The starting design is a nanobody that lies across the strands and a helix of its target, a bacterial BrnT family toxin.

Target: MKLEWDAAKAALNLQKHGVAFEDATRVFLDGGRIESYDGREAYGEDRWATIGQVYTAVLYVVYTVRHEDTIRIISARRALSHEQKQYREANA

Starting nanobody: QLQLVESGGGLVQAGGSMRLSCAASRNIGNYMMGWHRQAPGKQRELVAKIGGISIYYADSVKGRFTISRDNTKNTVYLQMNSLKVEDTAVYYCAAFDLGRNENYWGQGTQVTVSS

Computed backbone of the complex, before any changes:
Amino acid sequence: MKLEWDAAKAALNLQKHGVAFEDATRVFLDGGRIESYDGREAYGEDRWATIGQVYTAVLYVVYTVRHEDTIRIISARRALSHEQKQYREANA
Amino acid sequence: QLQLVESGGGLVQAGGSMRLSCAASRNIGNYMMGWHRQAPGKQRELVAKIGGISIYYADSVKGRFTISRDNTKNTVYLQMNSLKVEDTAVYYCAAFDLGRNENYWGQGTQVTVSS
């Protein structure tokens, strides 16, 4: 699994959400994470969303799956309360 | 909206195998699909889950159980090998869609492993 992102989008995401994409990559290490298709962005490449724990925070990360098992991070933010509830329910 | 129906449970001797199926009422390709179980007197626990790119197994079933999905048949499977008495539980199929805040659960199928 390889990870990539657009540097300009990473900078904007950090400014807007306070989440560095470098830290967001750790969401894929969480065995308890959940993921589903995010059909809202169906142009060009399909988008997926995942919720997982990174350090003491639960993050909501949007990504695409590129060729050759590469994941491209599009955005990352802290999960909302109802998203955190989904995460807990999926792991119980 | 999404209905999940489990089947394939029953009585099996320890060491045996069994395959559970979860039939969905519509396309499941967008969902995180999972199998959970609840043994008598215990809390429900995650057994396995399968998303778009990830598969997870609880440590207690790793190497013995295999989750798979067939999106053309809207079905998720749990192949259970080398069954143990402690695998006795009601097994539930679940589906989660993050963007739509959707959570669905089946009614469960009983698996009983006898020694």

All structures and binding effects here are computed, and none is measured. Numbering runs sequentially along each chain, without an antibody scheme.

The binder's CDR1 loop lies along target residues I34 to Y37, while CDR2 hydrogen bonds to the target's E35 and the backbone of G31 to R33. CDR3 sets L98 against the strands and reaches target helix residues H82, Q86, E89 and A90. Framework residues meet the target's C-terminal end. Each step alters the parent, meaning the best design so far, and numbered positions always belong to the binder.

## Step 1: positions 32, 99 and 101

What happens with M to Q at position 32, G to P at position 99 and N to L at position 101? The variant ranks far lower than the parent. In the parent, M32 rests on the target's I34 and E35, G99 grazes its S36 and Y60, and N101 leans on its H82. The variant cannot be placed reliably, so no single change can be blamed.

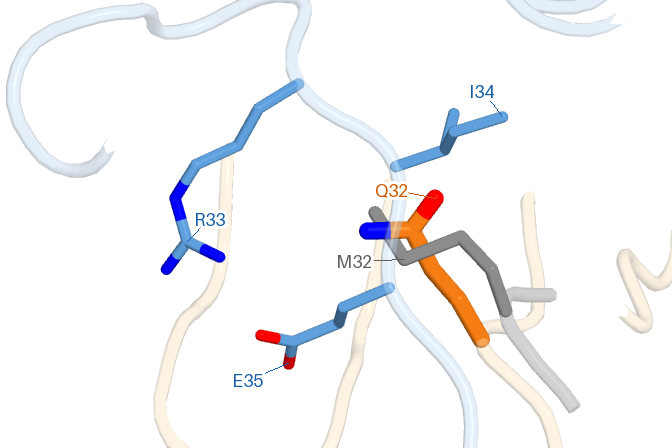
M to Q at position 32, with the old side chain gray, the new one orange and target residues R33, I34 and E35 blue. In every panel, a dashed line is a polar contact in that particular model; the text goes by what most predictions agree on, which may be fewer bonds.

## Step 2: position 54

How does S to M at position 54 fare? Predicted affinity is lower. Serine hydrogen bonds to the target's E35 through backbone and side chain, whereas methionine only lies against R33 and E35. The binder's K49 also loses its bond to target N91. A small polar residue seems better suited to this charged patch.

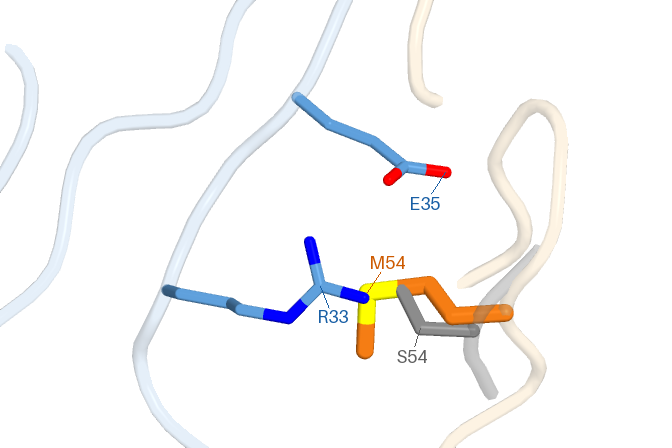
S to M at position 54, beside target R33 and E35.

## Step 3: position 98

What does L to H at position 98 do? It is predicted to weaken binding greatly. Leucine nestles among the target's I34, E35, A49, T50 and I51, with its backbone bonded to S36. Histidine yields no dependable model of the complex, plausibly because a polar ring fits this largely hydrophobic patch poorly.

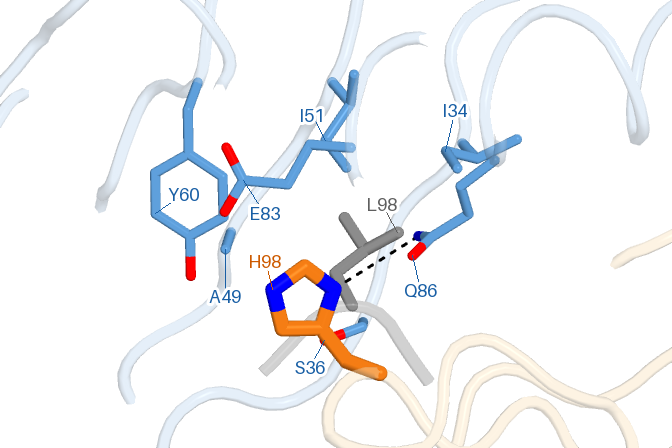
L to H at position 98, with target I34, S36, A49 and I51.

## Step 4: positions 52, 56 and 98

What comes of combining G to R at position 52, Y to T at position 56 and L to V at position 98? The variant ranks higher and becomes the parent. R52 keeps glycine's backbone bond to the target's E35 and adds contact with its W48 and V65. T56 touches target G31, as tyrosine does. V98 occupies leucine's patch, exchanging target T50 for Y60. Arginine's reach is a plausible source of the gain, but this step cannot separate the changes.

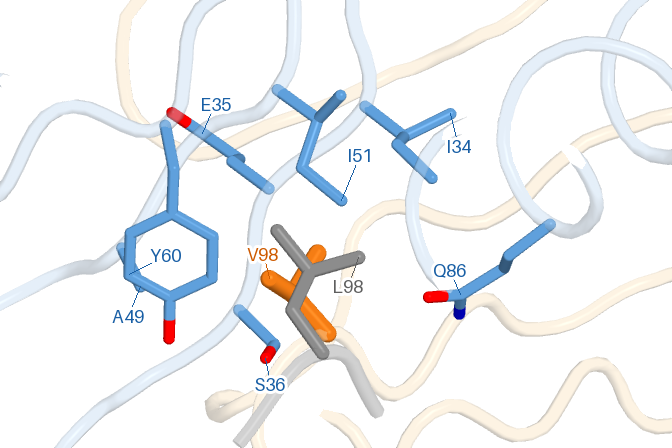
L to V at position 98, with target I34, A49, I51 and Y60.

## Step 5: position 97

Does D to A at position 97 matter? It is predicted to be harmful. The backbone bond to the target's Q86 survives, so the direct contact does not explain the result. The effect may be indirect, since the binder's N101 loses its bond to target H82 and I53 leaves target F28.

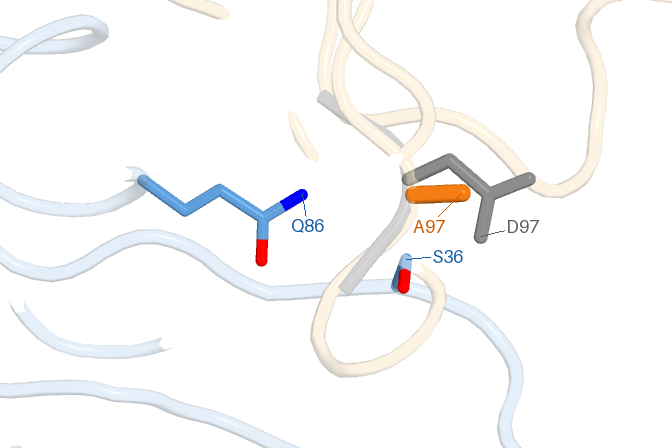
D to A at position 97, near target S36 and Q86.

## Step 6: position 52

How does R to Y at position 52 compare? It ranks lower. Tyrosine retains the backbone bond to the target's E35 and the contact with W48, but misses V65. A rigid ring may follow this surface less well than a long, flexible side chain.

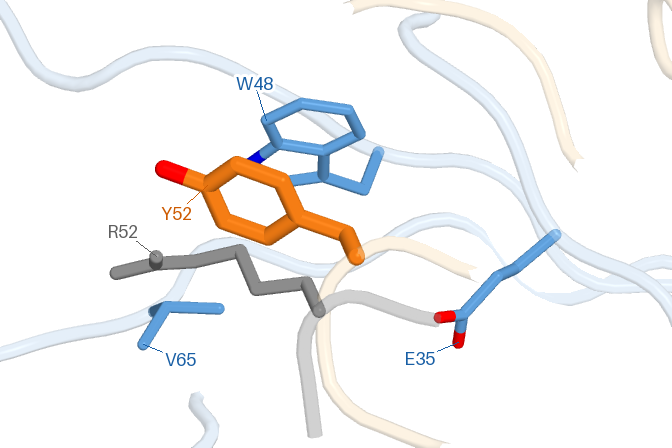
R to Y at position 52, with target E35, W48 and V65.

## Step 7: position 102

What follows from E to S at position 102? The change is predicted to weaken binding. Either residue bonds to the target's Q86 through its backbone, but with serine the neighboring N101 loses its hydrogen bonds to target H82 and Q86. Glutamate may help hold CDR3 in shape.

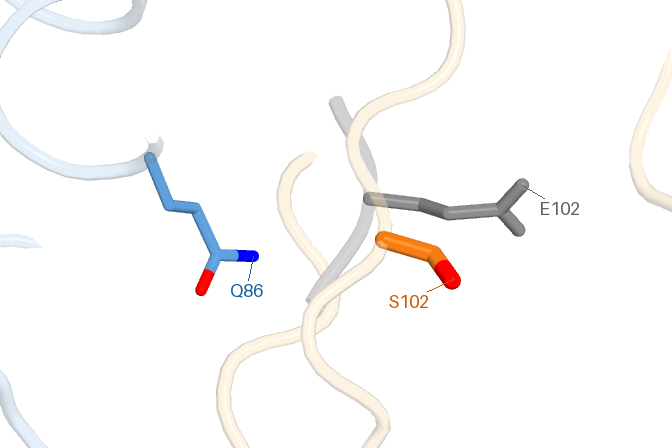
E to S at position 102, beside target Q86.

## Step 8: position 101

What is the effect of N to S at position 101? Predicted affinity is lower. The parent's asparagine sits against the target's H82 and Q86, hydrogen bonding to Q86 and the H82 backbone. Serine only brushes Q86. Although polar, it is probably too short to bridge this turn of helix.

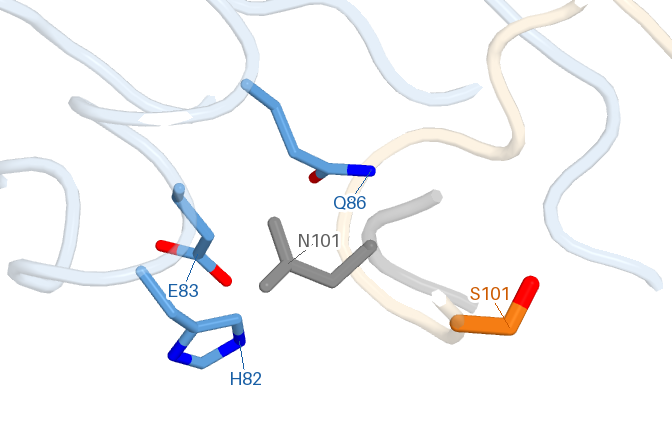
N to S at position 101, with target H82, E83 and Q86.

## Step 9: position 98

Where does V to S at position 98 rank? It ranks far lower. Valine covers target residues including I34, A49, I51 and Y60, while the serine variant has no trustworthy placement. A small hydroxyl side chain presumably buries too little of this nonpolar surface.

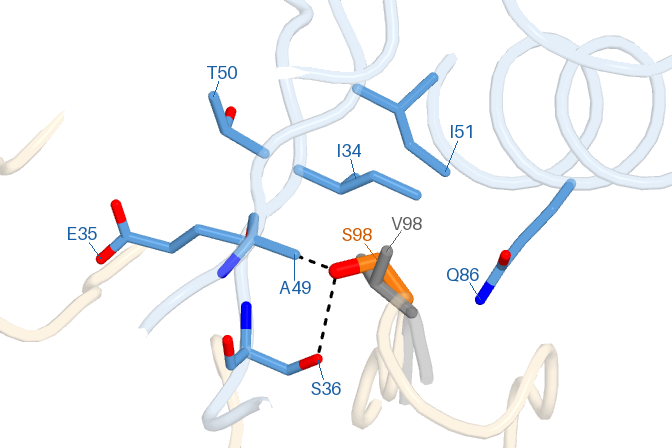
V to S at position 98, with target I34, A49, T50 and I51.

## Step 10: positions 52, 53 and 54

How do R to Y at position 52, I to V at position 53 and S to W at position 54 act together? They are predicted to be strongly deleterious. Y52 gives up the target's V65. V53 gains a backbone bond to target E35 but loses isoleucine's contacts with F28, Y63 and I71. W54 drops serine's bond to target R33, bonds to E35 and spreads over a patch including M1, F28 and I71. Tryptophan may displace its neighbor, though its share of the loss is unknown.

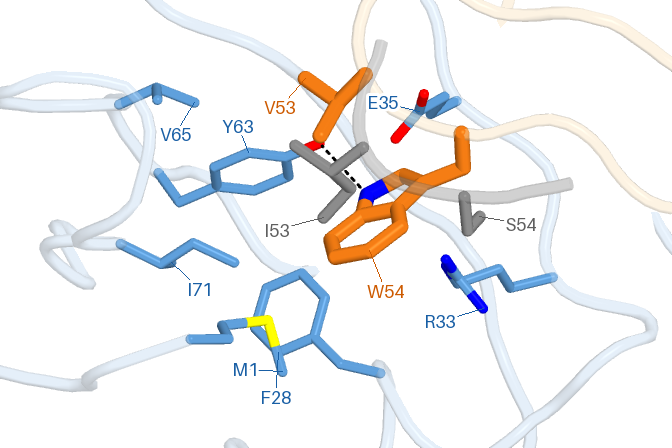
I to V at position 53 and S to W at position 54, with target F28, R33, E35 and I71.

## Step 11: position 101

What about N to Y at position 101? It is predicted to be harmful. Tyrosine still meets the target's H82 but lacks asparagine's hydrogen bonds to H82 and Q86. The binder's E102 and N103 also lose bonds to Q86, which a new one from G99 apparently does not offset.

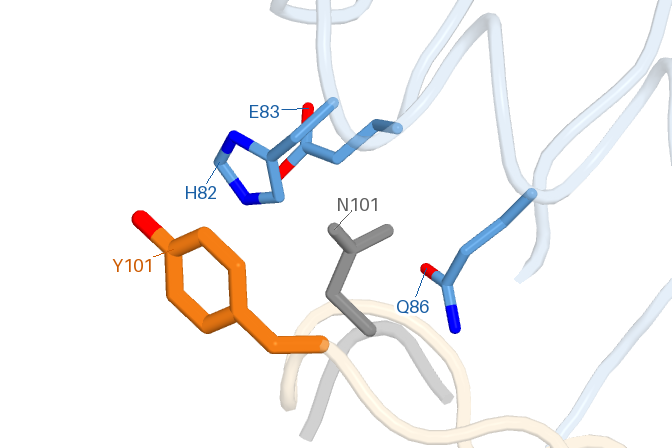
N to Y at position 101, beside target H82, E83 and Q86.

## Step 12: position 101

How does N to F at position 101 turn out? This variant ranks lower than the parent. Phenylalanine rests on the target's H82, but its ring cannot replace the amide's hydrogen bonds, and the binder's E102 again loses its bond to target Q86. Aromatic contact alone seems insufficient here.

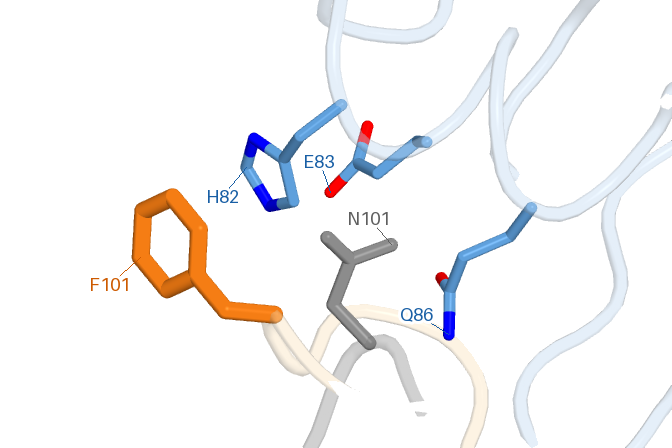
N to F at position 101, with target H82, E83 and Q86.

## Step 13: positions 29, 56 and 99

What results from G to R at position 29, T to L at position 56 and G to E at position 99? Predicted affinity is much lower. Both glycines make only glancing contact in the parent. R29 gains a salt bridge to the target's D46, and L56 keeps the contact with its G31, but E99 presses a negative charge against its D38. Repulsion is a reasonable suspect, as is lost glycine flexibility, though neither is tested alone.

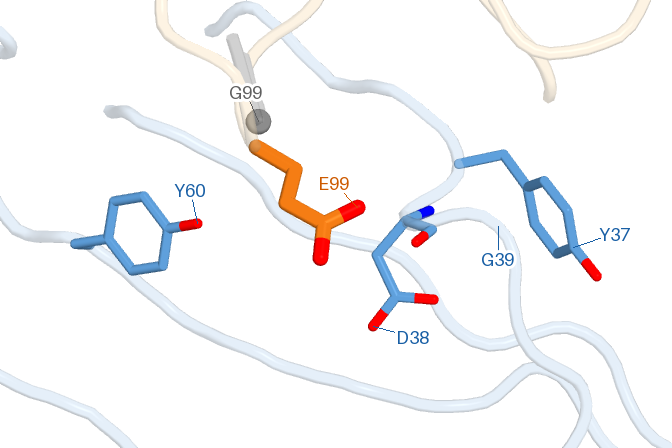
G to E at position 99, with target Y37, D38, G39 and Y60.

## Step 14: position 98

What does V to L at position 98 bring? It is predicted to strengthen binding, and the variant becomes the parent. The starting residue returns, regaining the target's T50 in place of Y60 and keeping the backbone bond to S36. Its extra carbon probably fills the patch better. This suggests that the gain in step 4 comes from R52, T56 or both, which are carried forward.

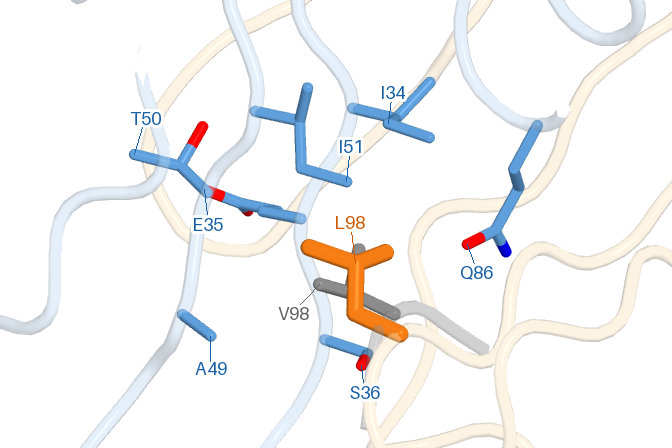
V to L at position 98, with target I34, A49, T50 and I51.

## Step 15: position 101

How does N to L at position 101 behave alone? It is predicted to be very harmful. Asparagine bonds to the target's Q86 and H82 backbone, whereas leucine hardly reaches H82, E83 or Q86. The side chains are similar in size, which points to the polar amide as the feature that matters.

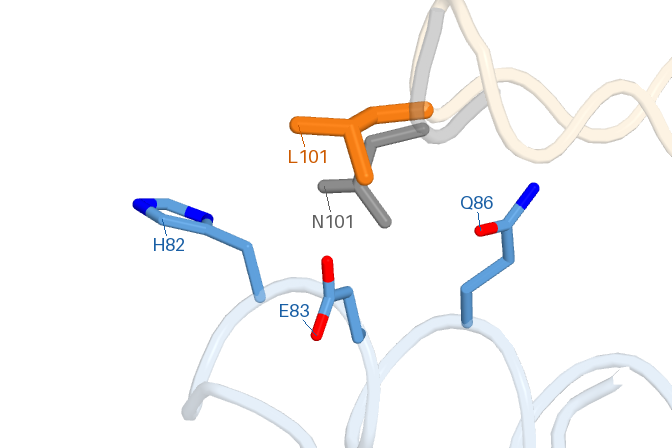
N to L at position 101, near target H82, E83 and Q86.

## Step 16: positions 49, 53 and 103

What happens with K to Q at position 49, I to K at position 53 and N to L at position 103? The combination ranks far lower. In the parent, K49 bonds to the backbone of target G31 and R33, I53 lies on target F28, R33 and I71, and N103 bonds to target Q86 and E89. The variant's placement is too uncertain to interpret. Each change alters the charge or polarity of a contact residue, so any could contribute.

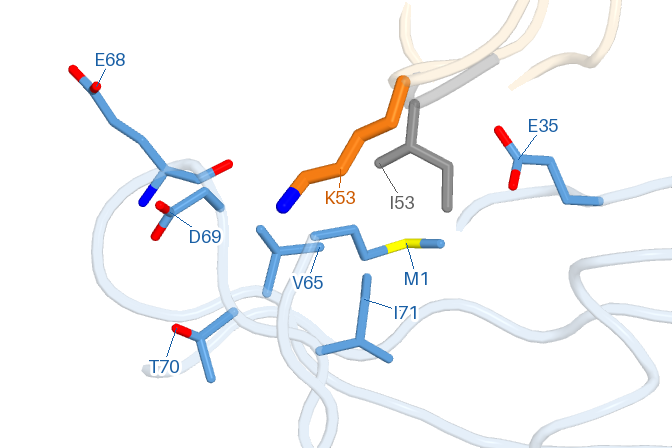
I to K at position 53, overlaid on the parent's pose, with target M1, V65, E68 and I71.

## Step 17: position 32

How does M to Q at position 32 behave alone? It is predicted to be beneficial and is carried into a new parent. Methionine lies along the target's R33, I34 and E35, with a bond between its backbone and that of E35. Glutamine stays against E35 and hydrogen bonds to the R33 backbone, so an amide seems to suit this strand edge. The drop in step 1 therefore probably reflects the accompanying changes, in line with step 15.

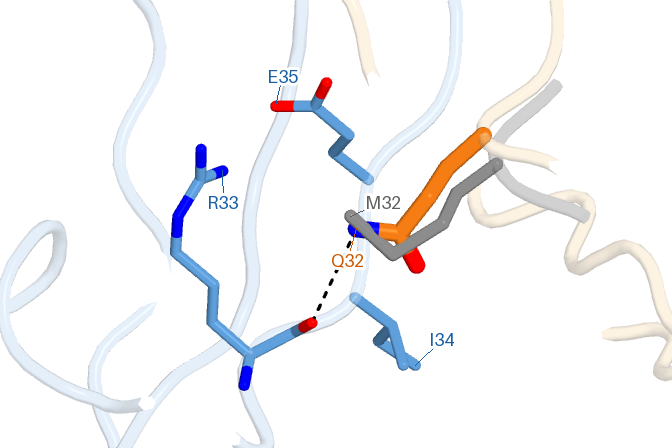
M to Q at position 32, beside target R33, I34 and E35.

## Step 18: position 52

What does R to F at position 52 do? Predicted affinity is far lower. In this parent, arginine touches the target's W48 and V65 and forms a salt bridge with E68. Phenylalanine keeps the backbone bond to E35 and rests on E35 and W48, but loses V65 and the salt bridge. Both reach and positive charge appear to count.

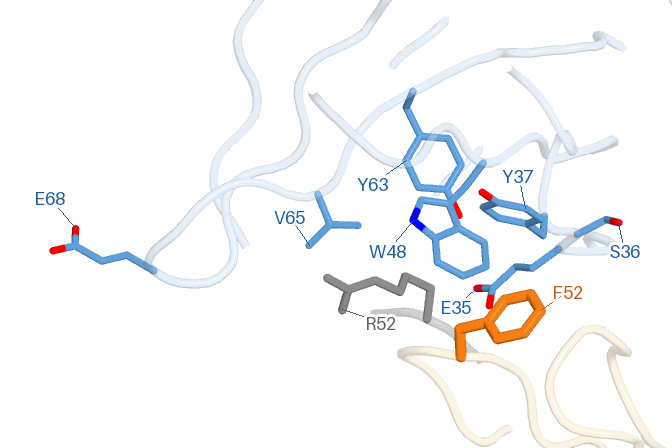
R to F at position 52, with target E35, W48, V65 and E68.

## Step 19: positions 51, 96 and 98

How do G to A at position 51, F to M at position 96 and L to G at position 98 fare? Together they are predicted to weaken binding sharply. In the parent, G51 skims the target's E35, F96 spans its I34 and A90, and L98 fills the patch around its A49 and I51. No reliable arrangement emerges for the variant. Losing leucine is a likely cause given steps 3 and 9, but the other changes may add to it.

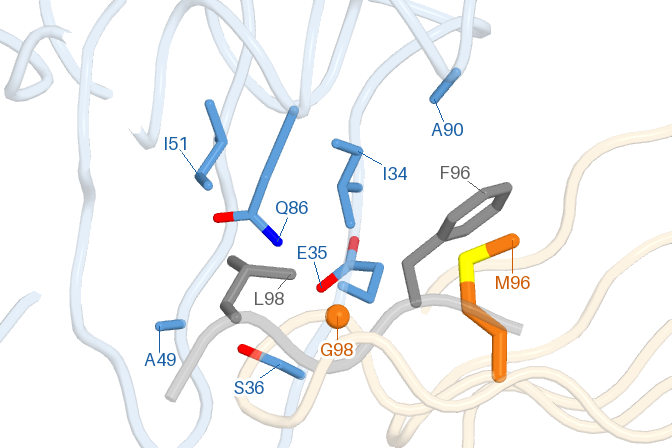
L to G at position 98 and F to M at position 96, with target I34, A49, I51 and A90.

## The resulting design and what the target favors

The best design is the variant from step 17, which ranks far higher than the start and has a confidently predicted interface. It carries M to Q at position 32, G to R at position 52 and Y to T at position 56.

Final nanobody: QLQLVESGGGLVQAGGSMRLSCAASRNIGNYQMGWHRQAPGKQRELVAKIGRISITYADSVKGRFTISRDNTKNTVYLQMNSLKVEDTAVYYCAAFDLGRNENYWGQGTQVTVSS

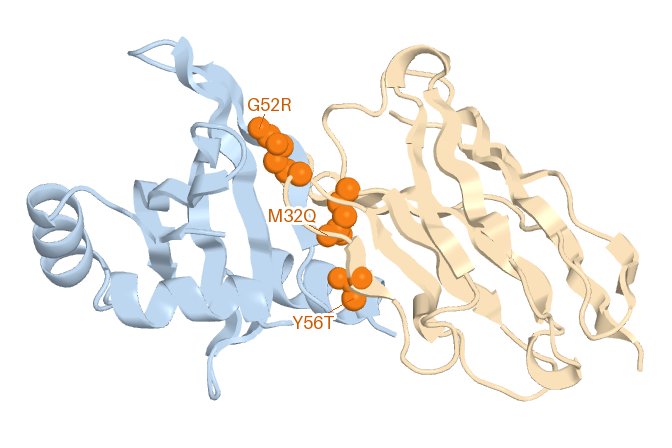
The final complex, with the target pale blue, the binder pale orange and the side chains that differ from the start as orange spheres.

On the target's strands, the predictions favor an aliphatic anchor at position 98, with leucine ahead of valine and both far ahead of histidine or serine. The binder's I53 and F96 supply further hydrophobic contact, though neither is varied alone. Position 52 does better with long, positive arginine than with an aromatic ring.

Around this core, the predictions favor hydrogen bonding side chains: glutamine at position 32 and serine at position 54 near the target's R33, and asparagine at position 101 against its helix, although the final model shows that asparagine only in close contact with H82 and Q86. The binder's N30, K49 and N103 add bonds to the target's backbone. Its D97 and E102 are worth keeping even though they meet target Q86 through their own backbones, while the separate value of T56 remains unknown.

The predictions argue against polar or tiny residues at position 98, rings at position 52, and shorter, aliphatic or aromatic replacements at position 101. More tentatively, they also disfavor a negative charge at position 99, beside the target's D38.